# Fitting a nanobody to a helical surface of a Sphingomonas ATP-binding protein

A surface that mixes aromatic rings with charged groups poses a chemical problem: a binder must cover the rings without stripping water from charges it cannot pair. The helical site studied here, on an ATP-binding protein from Sphingomonas, was such a surface.

Target sequence, possibly a single domain: MTLIVVHGAESTGKTTLGRELASAHGGLFLPEFGRTWCEIFGTDCTAEDLVEIGQYQQRNIEEALADRPFVISDTDSLMTAAWAEMMLGAVPPELLGARKADLYLHCAIDVPFVDDGLRIFGNPVERQRFDSIARQVLEEAGVRVLEVSGNWDHRLAIASAAVEELLSAAKA

Starting nanobody: QVQLQESGGGLVQAGGSLRLSCAVSGIDFDEASMYWYRQAPGKQRELVAIIFRSGRKGYADSAKGRFTISRDNTKNTVYLQMDNLKPEDTAVYYCNALYGNDFYWGQGTQVTVSS

Here is the predicted structure of the unmutated complex.
């Protein structure tokens, strides 16, 4: 079984990329529970909120992998850890211990921010800081990361190639 | 064995009320967060309400002001009180529990709201 996670700041196209890759390669796409959470409770999250968000997302991932050979998740608990660092200055350890993906696609912030009514980190300085924290969390977890940048065609091409390589290696 | 059993669904006229129950066995209910979802015909399952083990509550926009989630830890039961029901509330309603690193689903209860 193969797990890929799309990771990155808001308005980077990560959700669209993840959905397209899942469709193109016969994978299951899992949406981000944290977005549903914020629609209900807003964006002012406590440590307890972030632990709940992260644990729920990881449980969705585990259920999907039990049923499907290839899963692309729109974030996992490492992205929730980045939110915790940005919002609280500390990361609850419950966010760091779950299953890691085979590959993280880090979607760069070199595309315009689009405000969708959940106004978080639209300030260019804060967007850059959040992206740096998101990258640092992946580095500290020691996971395999592919940086995804440029226009849509370039992003899709490099990500698709990485997916194909990963699926071929899983056969071995 | 963990079991979640929904009840309280049925047919009701628009403007009416129903109370759904979900009885939970096989886990320490006091330590579970409880969720209500619904799925209308031809649509994806959507979150309706959350109640944490602390009793803190949250609602989707479609439910705010009309629905109330509650829990009774002495009966290991979560409730959804649904008031001022509309035909668009017609769906199968599911309870869901997050307990530690696991979560569990009920089989659902049908709610039908006639105009």
């Amino acid at each position: 079984m193969t797990l890929i996670v799309v990771h990155g700041a808001e308005s980077t196209g990560k959700t669209t990329l993840g959905r397209e890759l899942a469709s193109a390669h016969g994978g299951l796409f899992l949406p981000e529970f944290g977005r549903t959470w914020c629609e209900i409770f807003g964006t002012d999250c406590t440590a307890e909120d972030l632990v709940e968000i992260g644990q729920y997302q990881q449980r969705n991932i585990e259920e999907a992998l039990a049923d499907r050979p290839f899963v692309i998740s729109d974030t996992d608990s490492l992205m929730t850890a980045a939110w915790a660092e940005m919002m609280l200055g500390a990361v609850p350890p419950e966010l760091l211990g779950a299953r890691k993906a085979d590959l993280y696609l880090h979607c760069a912030i070199d595309v315009p921010f689009v405000d969708d009514g959940l106004r978080i980190f639209g300030n260019p300085v804060e967007r850059q800081r959040f992206d740096s924290i998101a990258r640092q969390v992946l580095e500290e977890a020691g996971v395999r990361v592919l940086e995804v940048s440029g226009n849509w065609d370039h992003r899709l091409a490099i990500a698709s190639a990485a997916v194909e390589e990963l699926l071929s290696a899983a056969k071995a | 064995q963990v079991q979640l059993q929904e009840s309280g669904g049925g047919l009701v006229q628009a403007g009416g009320s129903l109370r759904l129950s979900c009885a939970v066995s096989g886990i320490d209910f006091d330590e579970a967060s409880m969720y209500w979802y619904r799925q209308a015909p031809g649509k994806q399952r959507e979150l309706v309400a959350i109640i944490f083990r602390s009793g803190r509550k949250g609602y989707a926009d479609s439910a705010k002001g009309r629905f109330t989630i509650s829990r009774d830890n002495t009966k290991n039961t979560v409730y959804l009180q649904m008031d001022n029901l509309k035909p668009e509330d017609t769906a199968v309603y599911y309870c869901n529990a997050l307990y530690g690193n696991d979560f569990y689903w009920g089989q659902g209860t049908q709610v039908t709201v006639s105009s």

Structures and binding effects alike were predictions from modelled interfaces, not measurements. Each design was compared with the parent, the best sequence up to that point. Numbering is sequential along each chain, with no antibody scheme, and residues belong to the nanobody unless labelled as the target's.

## Design 1: Ser33→Gly

Ser33→Gly was expected to give a weaker binder. In CDR1, the serine had hydrogen-bonded to target Glu52. Glycine has no side chain to do this, a plausible cause, although the variant could not be placed reliably.

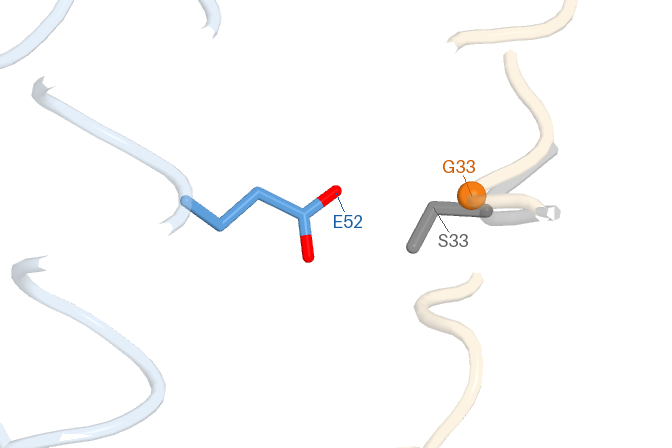
Ser33→Gly beside target Glu52, with the old side chain gray, the new one orange and target residues blue. Dashes in these pictures mark polar contacts in a single prediction; the text counts only contacts that most of the models share.

## Design 2: Tyr35→Arg/Arg53→Gln

This pair was also predicted to bind more weakly. Tyr35 in CDR1 had lain against target Phe33 and Tyr56 and hydrogen-bonded to target Glu52, while Arg53 in CDR2 only grazed the target. Losing the ring may have mattered, but no dependable model emerged.

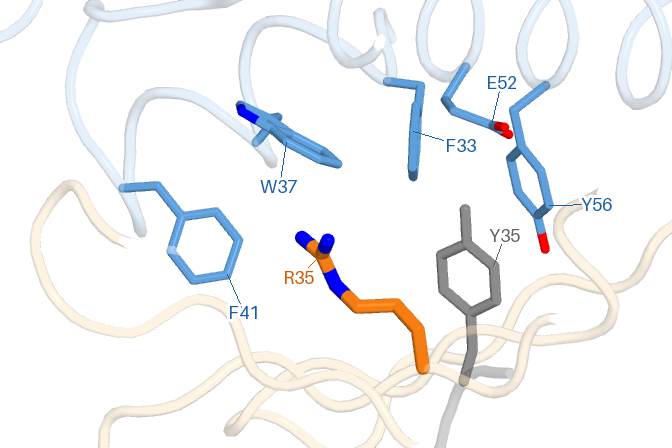
Tyr35→Arg among target Phe33, Trp37, Glu52 and Tyr56.

## Design 3: Tyr35→Arg/Tyr59→Thr/Asn101→Arg

A weaker binder was again expected. Tyr59 in CDR2 and Asn101 in CDR3 had been peripheral, so suspicion fell on replacing Tyr35 with a charge beside the target's rings. The binding geometry remained uncertain.

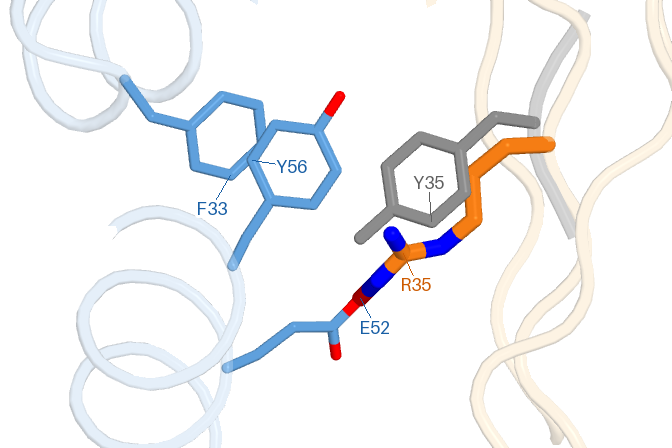
Tyr35→Arg near target Phe33, Glu52 and Tyr56.

## Design 4: Lys57→Thr

Lys57→Thr left predicted binding about the same, and the parent was retained. Both side chains at this CDR2 position merely brushed target Phe41, leaving little to gain or lose.

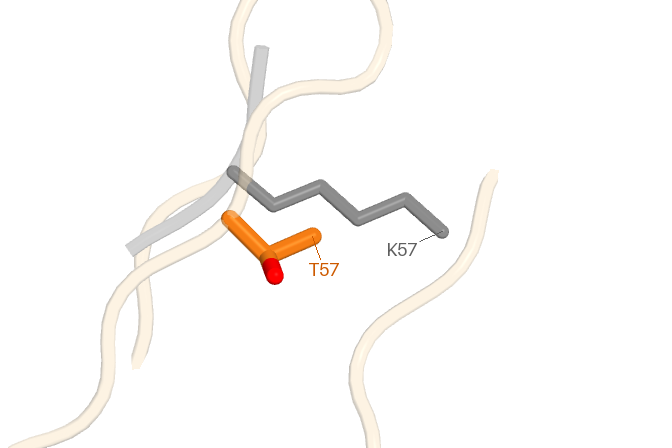
Lys57→Thr, with no target residue close enough to be drawn.

## Design 5: Ser33→Asn/Lys57→Thr/Phe103→Leu

This combination was expected to be a much stronger binder and became the parent. Asn33 kept the hydrogen bond to target Glu52 and also packed against it. In CDR3, Phe103 had rested on target Arg59, Asn60 and Glu63; leucine exchanged the Asn60 contact for target Tyr56, a natural partner for a hydrocarbon side chain. Since Thr57 alone had been neutral, the benefit probably came from Asn33, Leu103 or both.

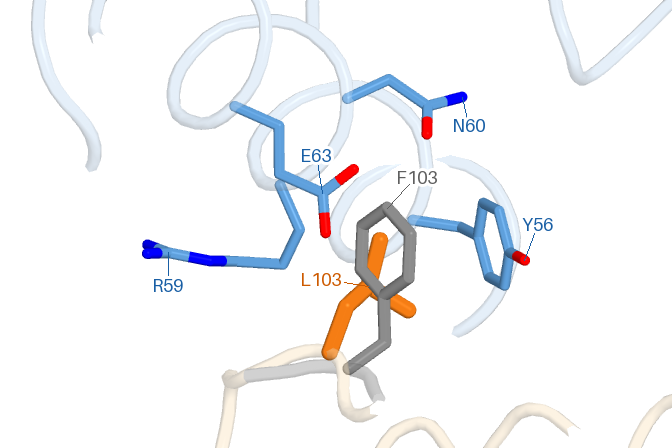
Phe103→Leu beside target Tyr56, Arg59, Asn60 and Glu63.

## Design 6: Asn96→Ile/Leu103→Asp

Much weaker binding was predicted for this pair. Isoleucine could not reproduce the hydrogen bond from Asn96 in CDR3 to target Tyr56, and aspartate would bring negative charge near target Glu63. Neither explanation could be checked without a trustworthy model.

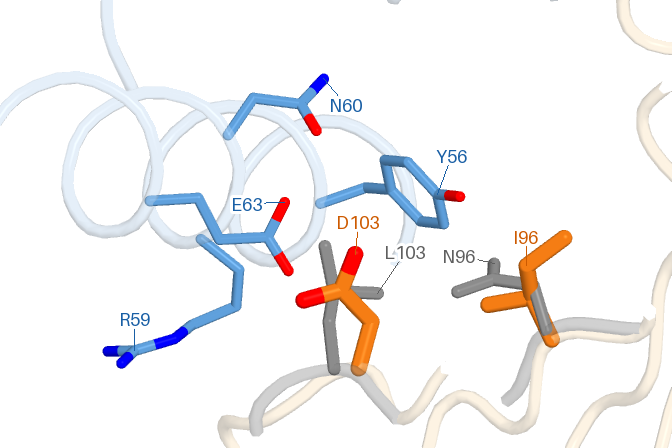
Asn96→Ile/Leu103→Asp laid onto the parent's pose, with target Tyr56, Arg59, Asn60 and Glu63.

## Design 7: Leu98→Ser/Asn101→Tyr/Leu103→His

These CDR3 mutations were expected to make a far weaker binder. Leu98 had covered target Glu52, Gln55 and Tyr56, whereas serine hydrogen-bonded to target Glu52 and Arg59. Tyr101 traded a backbone bond to target Arg59 for packing on target Gln55, and His103 lost touch with target Glu63. Tyr37 and Arg56 also lost packing, suggesting that new polar bonds could not repay the lost coverage.

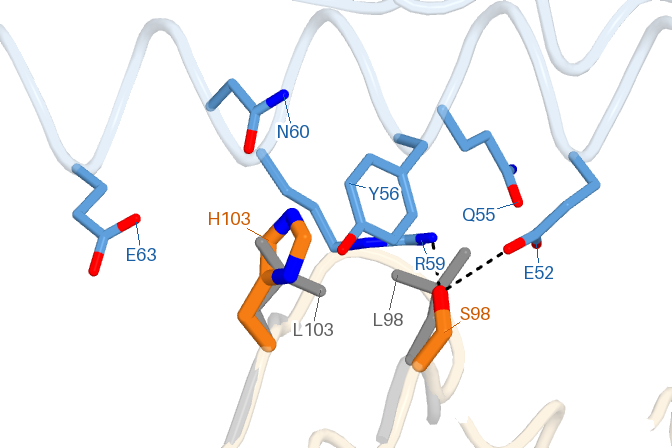
Leu98→Ser and Leu103→His along target Glu52, Gln55, Tyr56, Arg59 and Glu63.

## Design 8: Arg56→Pro

On its own, Arg56→Pro produced a much weaker predicted binder. This CDR2 arginine had packed on target Phe41 and formed a salt bridge with target Asp49, pairing its long chain and charged tip with suitable neighbours. Proline held no lasting contact and may also have strained the loop.

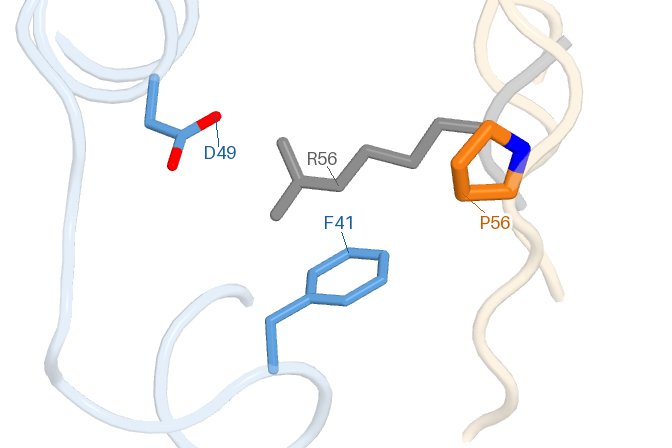
Arg56→Pro near target Phe41 and Asp49.

## Design 9: Asp102→Glu

With Asp102→Glu, the nanobody was expected to be a stronger binder, and the mutation was carried forward. Both acids at this CDR3 position formed a salt bridge with target Arg59. The contacts therefore did not explain the gain, though glutamate's longer reach may have eased the pairing.

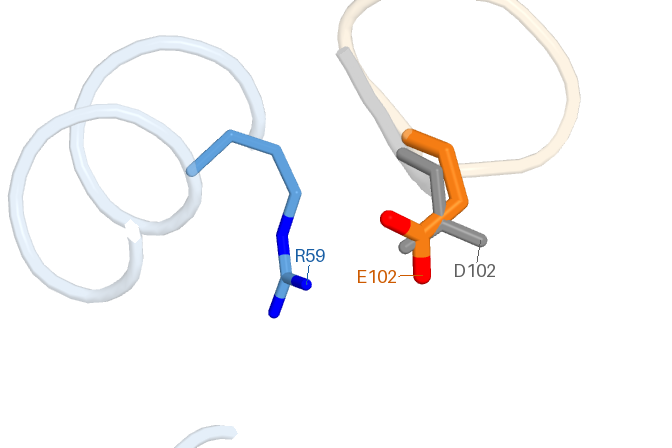
Asp102→Glu facing target Arg59.

## Design 10: Phe52→Leu/Leu98→Met

This pair was expected to bind more strongly and became the parent. Leu52 in CDR2 preserved phenylalanine's packing on target Trp37 and Phe41, and Ile50 gained contact with target Ile40. Met98 kept leucine's partners and reached target Arg59 too. Flexible methionine may have followed the helix better, but neither mutation was tested alone.

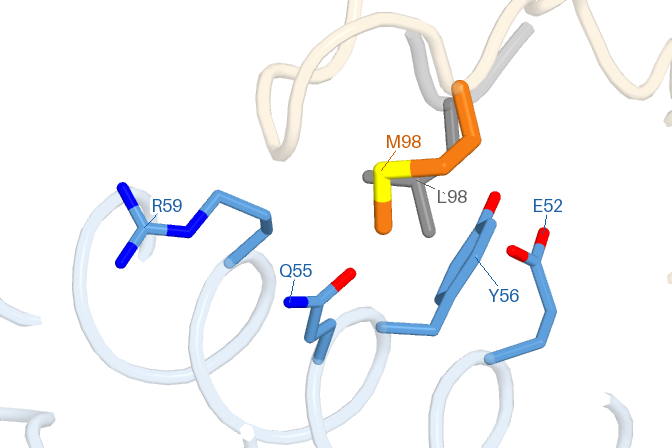
Leu98→Met against target Glu52, Gln55, Tyr56 and Arg59.

## Design 11: Tyr35→Phe/Leu103→Val

A far weaker binder was expected from this pair. Phe35 still packed on target Phe33 and Tyr56 but lacked the hydroxyl that bonded to target Glu52, while the shorter Val103 kept leucine's partners. Arg53 also lost a salt bridge to target Glu48, and Asn33 and Met98 lost some packing. The missing hydroxyl was a plausible cause, though valine could have contributed.

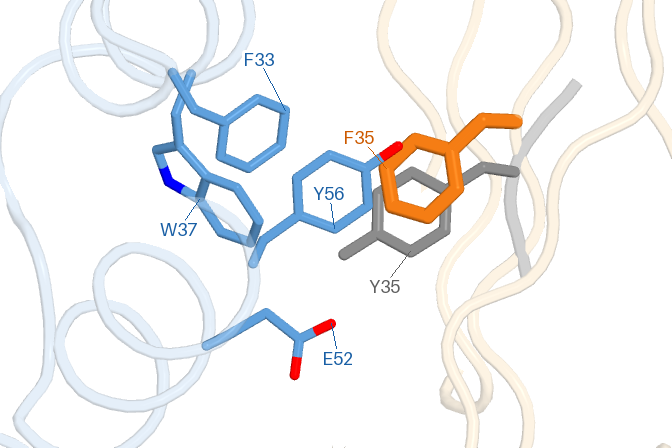
Tyr35→Phe among target Phe33, Trp37, Glu52 and Tyr56.

## Design 12: Gly58→Leu/Tyr59→Ile/Leu103→Lys

Together these were predicted to weaken binding. Leu58 in CDR2 added packing on target Trp37 and Phe41, Ile59 stayed peripheral, and Lys103 added a hydrogen bond to target Asn60 and a salt bridge with target Glu63. However, Tyr35 lost its packing on target Phe33, and Tyr37 on target Tyr56. The additions may have displaced more valuable contacts.

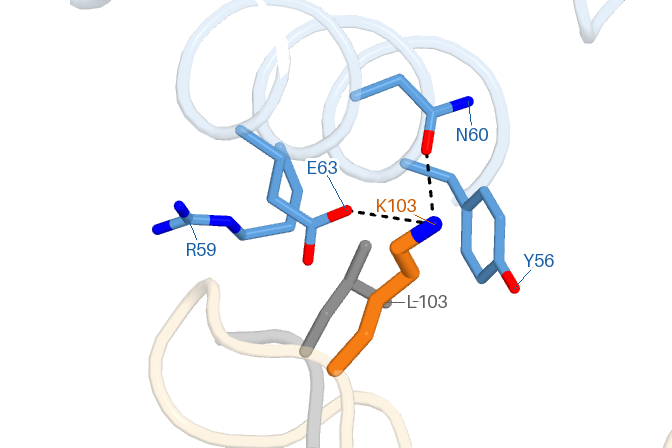
Leu103→Lys beside target Tyr56, Arg59, Asn60 and Glu63.

## Design 13: Tyr35→Gln

Tyr35→Gln alone was expected to yield a weaker binder. Glutamine packed on and hydrogen-bonded to target Tyr56 but gave up target Phe33 and Glu52, and framework Tyr37 lost its hold on target Tyr56. New contacts from Arg53 and Trp105 apparently could not make up for these losses.

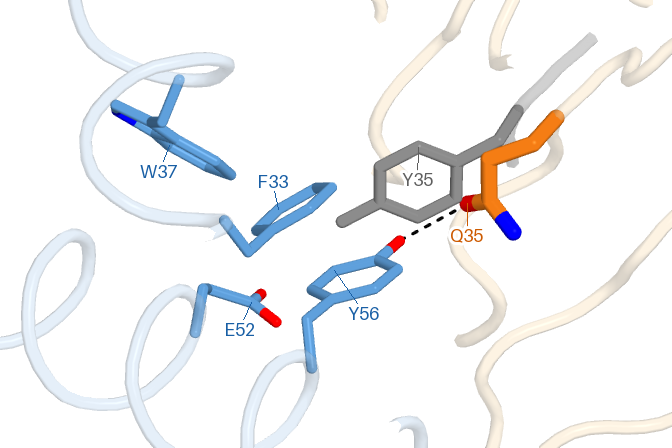
Tyr35→Gln near target Phe33, Trp37, Glu52 and Tyr56.

## Design 14: Ile50→Asn/Arg56→Ser/Leu103→Tyr

Predicted binding was much weaker with these mutations. Ile50 in CDR2 had covered target Ile40 and Phe41, a greasy patch ill suited to asparagine. Serine lacked arginine's charge for target Asp49, and tyrosine added bulk near target Tyr56. No convincing arrangement was found, so the causes remained conjectural.

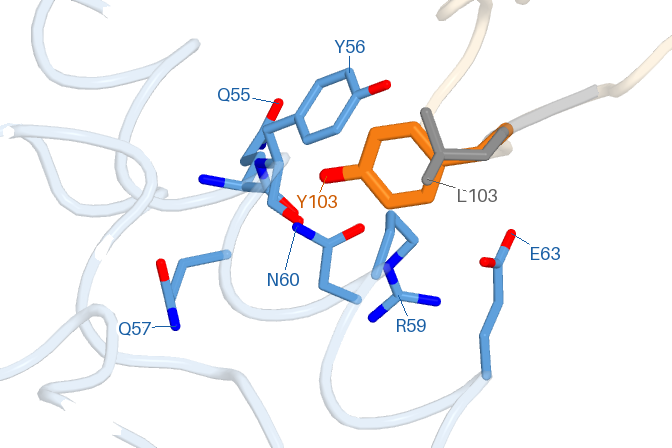
Leu103→Tyr laid onto the parent's pose, near target Tyr56, Arg59, Asn60 and Glu63.

## Design 15: Arg56→Leu/Tyr59→Leu/Asn96→Phe

This variant was expected to be a much weaker binder. Leu56 could not pair with target Asp49, nor could Phe96 hydrogen-bond to target Tyr56, while position 59 had contributed little contact. Losing those polar partners was a reasonable explanation, but the modelled complex was too uncertain to confirm it.

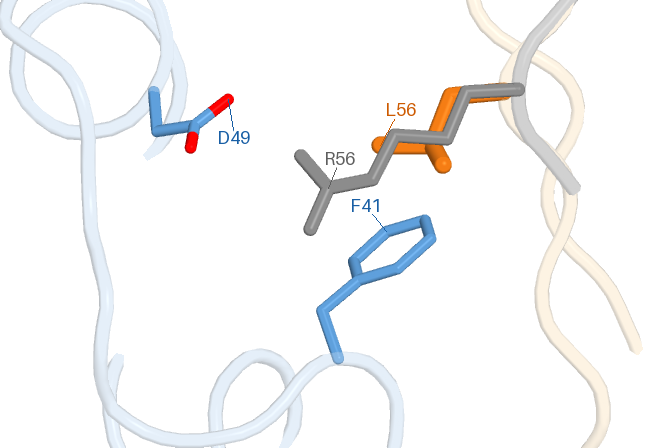
Arg56→Leu laid onto the parent's pose, near target Phe41 and Asp49.

## Design 16: Tyr35→Lys/Tyr59→Gln

The prediction for this pair was a far weaker binder. Lys35 kept the packing on target Phe33 and Tyr56 and formed a salt bridge with target Glu52, while Gln59 still only skimmed target Ile40. Asn96, however, lost its bond to target Tyr56. The cost of burying lysine's charge among rings may have outweighed the ion pair.

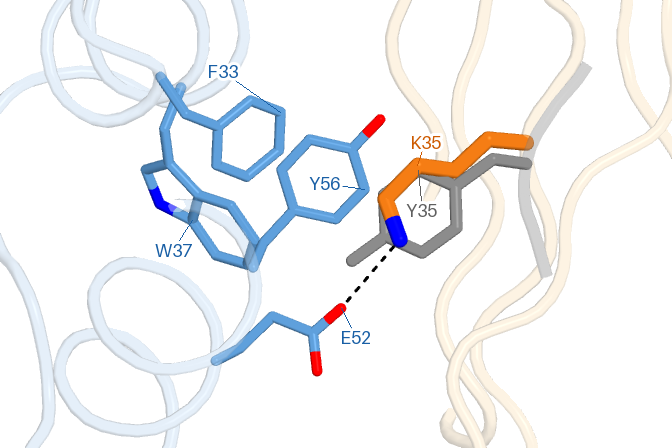
Tyr35→Lys among target Phe33, Trp37, Glu52 and Tyr56.

## What the target wants from a binder

The best was design 10, carrying Ser33→Asn/Phe52→Leu/Lys57→Thr/Leu98→Met/Asp102→Glu/Phe103→Leu. Its interface was modelled with confidence, and it was expected to be a much stronger binder than the starting nanobody.

Final sequence: QVQLQESGGGLVQAGGSLRLSCAVSGIDFDEANMYWYRQAPGKQRELVAIILRSGRTGYADSAKGRFTISRDNTKNTVYLQMDNLKPEDTAVYYCNAMYGNELYWGQGTQVTVSS

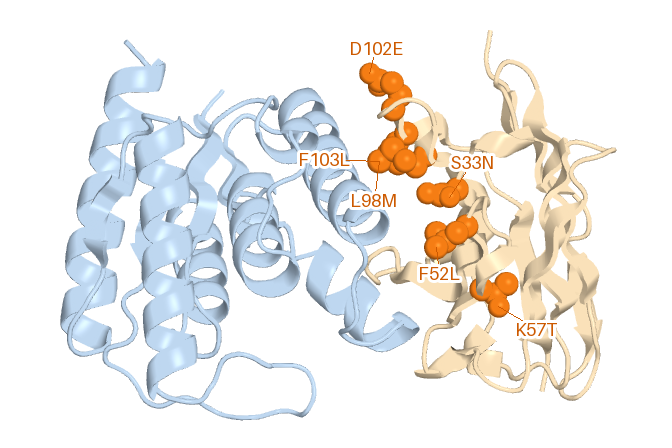
The final complex, with the target pale blue, the binder pale orange and side chains that differ from the start as orange spheres.

The predictions favored tyrosine at position 35, with a ring for target Phe33 and Tyr56 and a hydroxyl for target Glu52. Asn33 also bonded to that glutamate, and Tyr37 and Asn96 to target Tyr56. Nonpolar Leu47, Ile50 and Leu52 covered the patch formed by target Thr36, Trp37, Ile40 and Phe41, while Met98 and Leu103 lay against target Tyr56 and Arg59, although their individual merits were never isolated. Opposite charges completed the interface: Arg53 with target Glu48, Arg56 with target Asp49, and glutamate, in preference to aspartate, at 102 with target Arg59.

The predictions argued against replacing Tyr35 or Arg56, or removing the hydrogen-bonding side chain at 33. More tentatively, because the mutations came in groups, they disfavored nonpolar residues at 96 and polar ones at 50, 98 and 103. New hydrogen bonds and salt bridges brought no predicted gain in designs that also lost packing on the target's aromatic rings.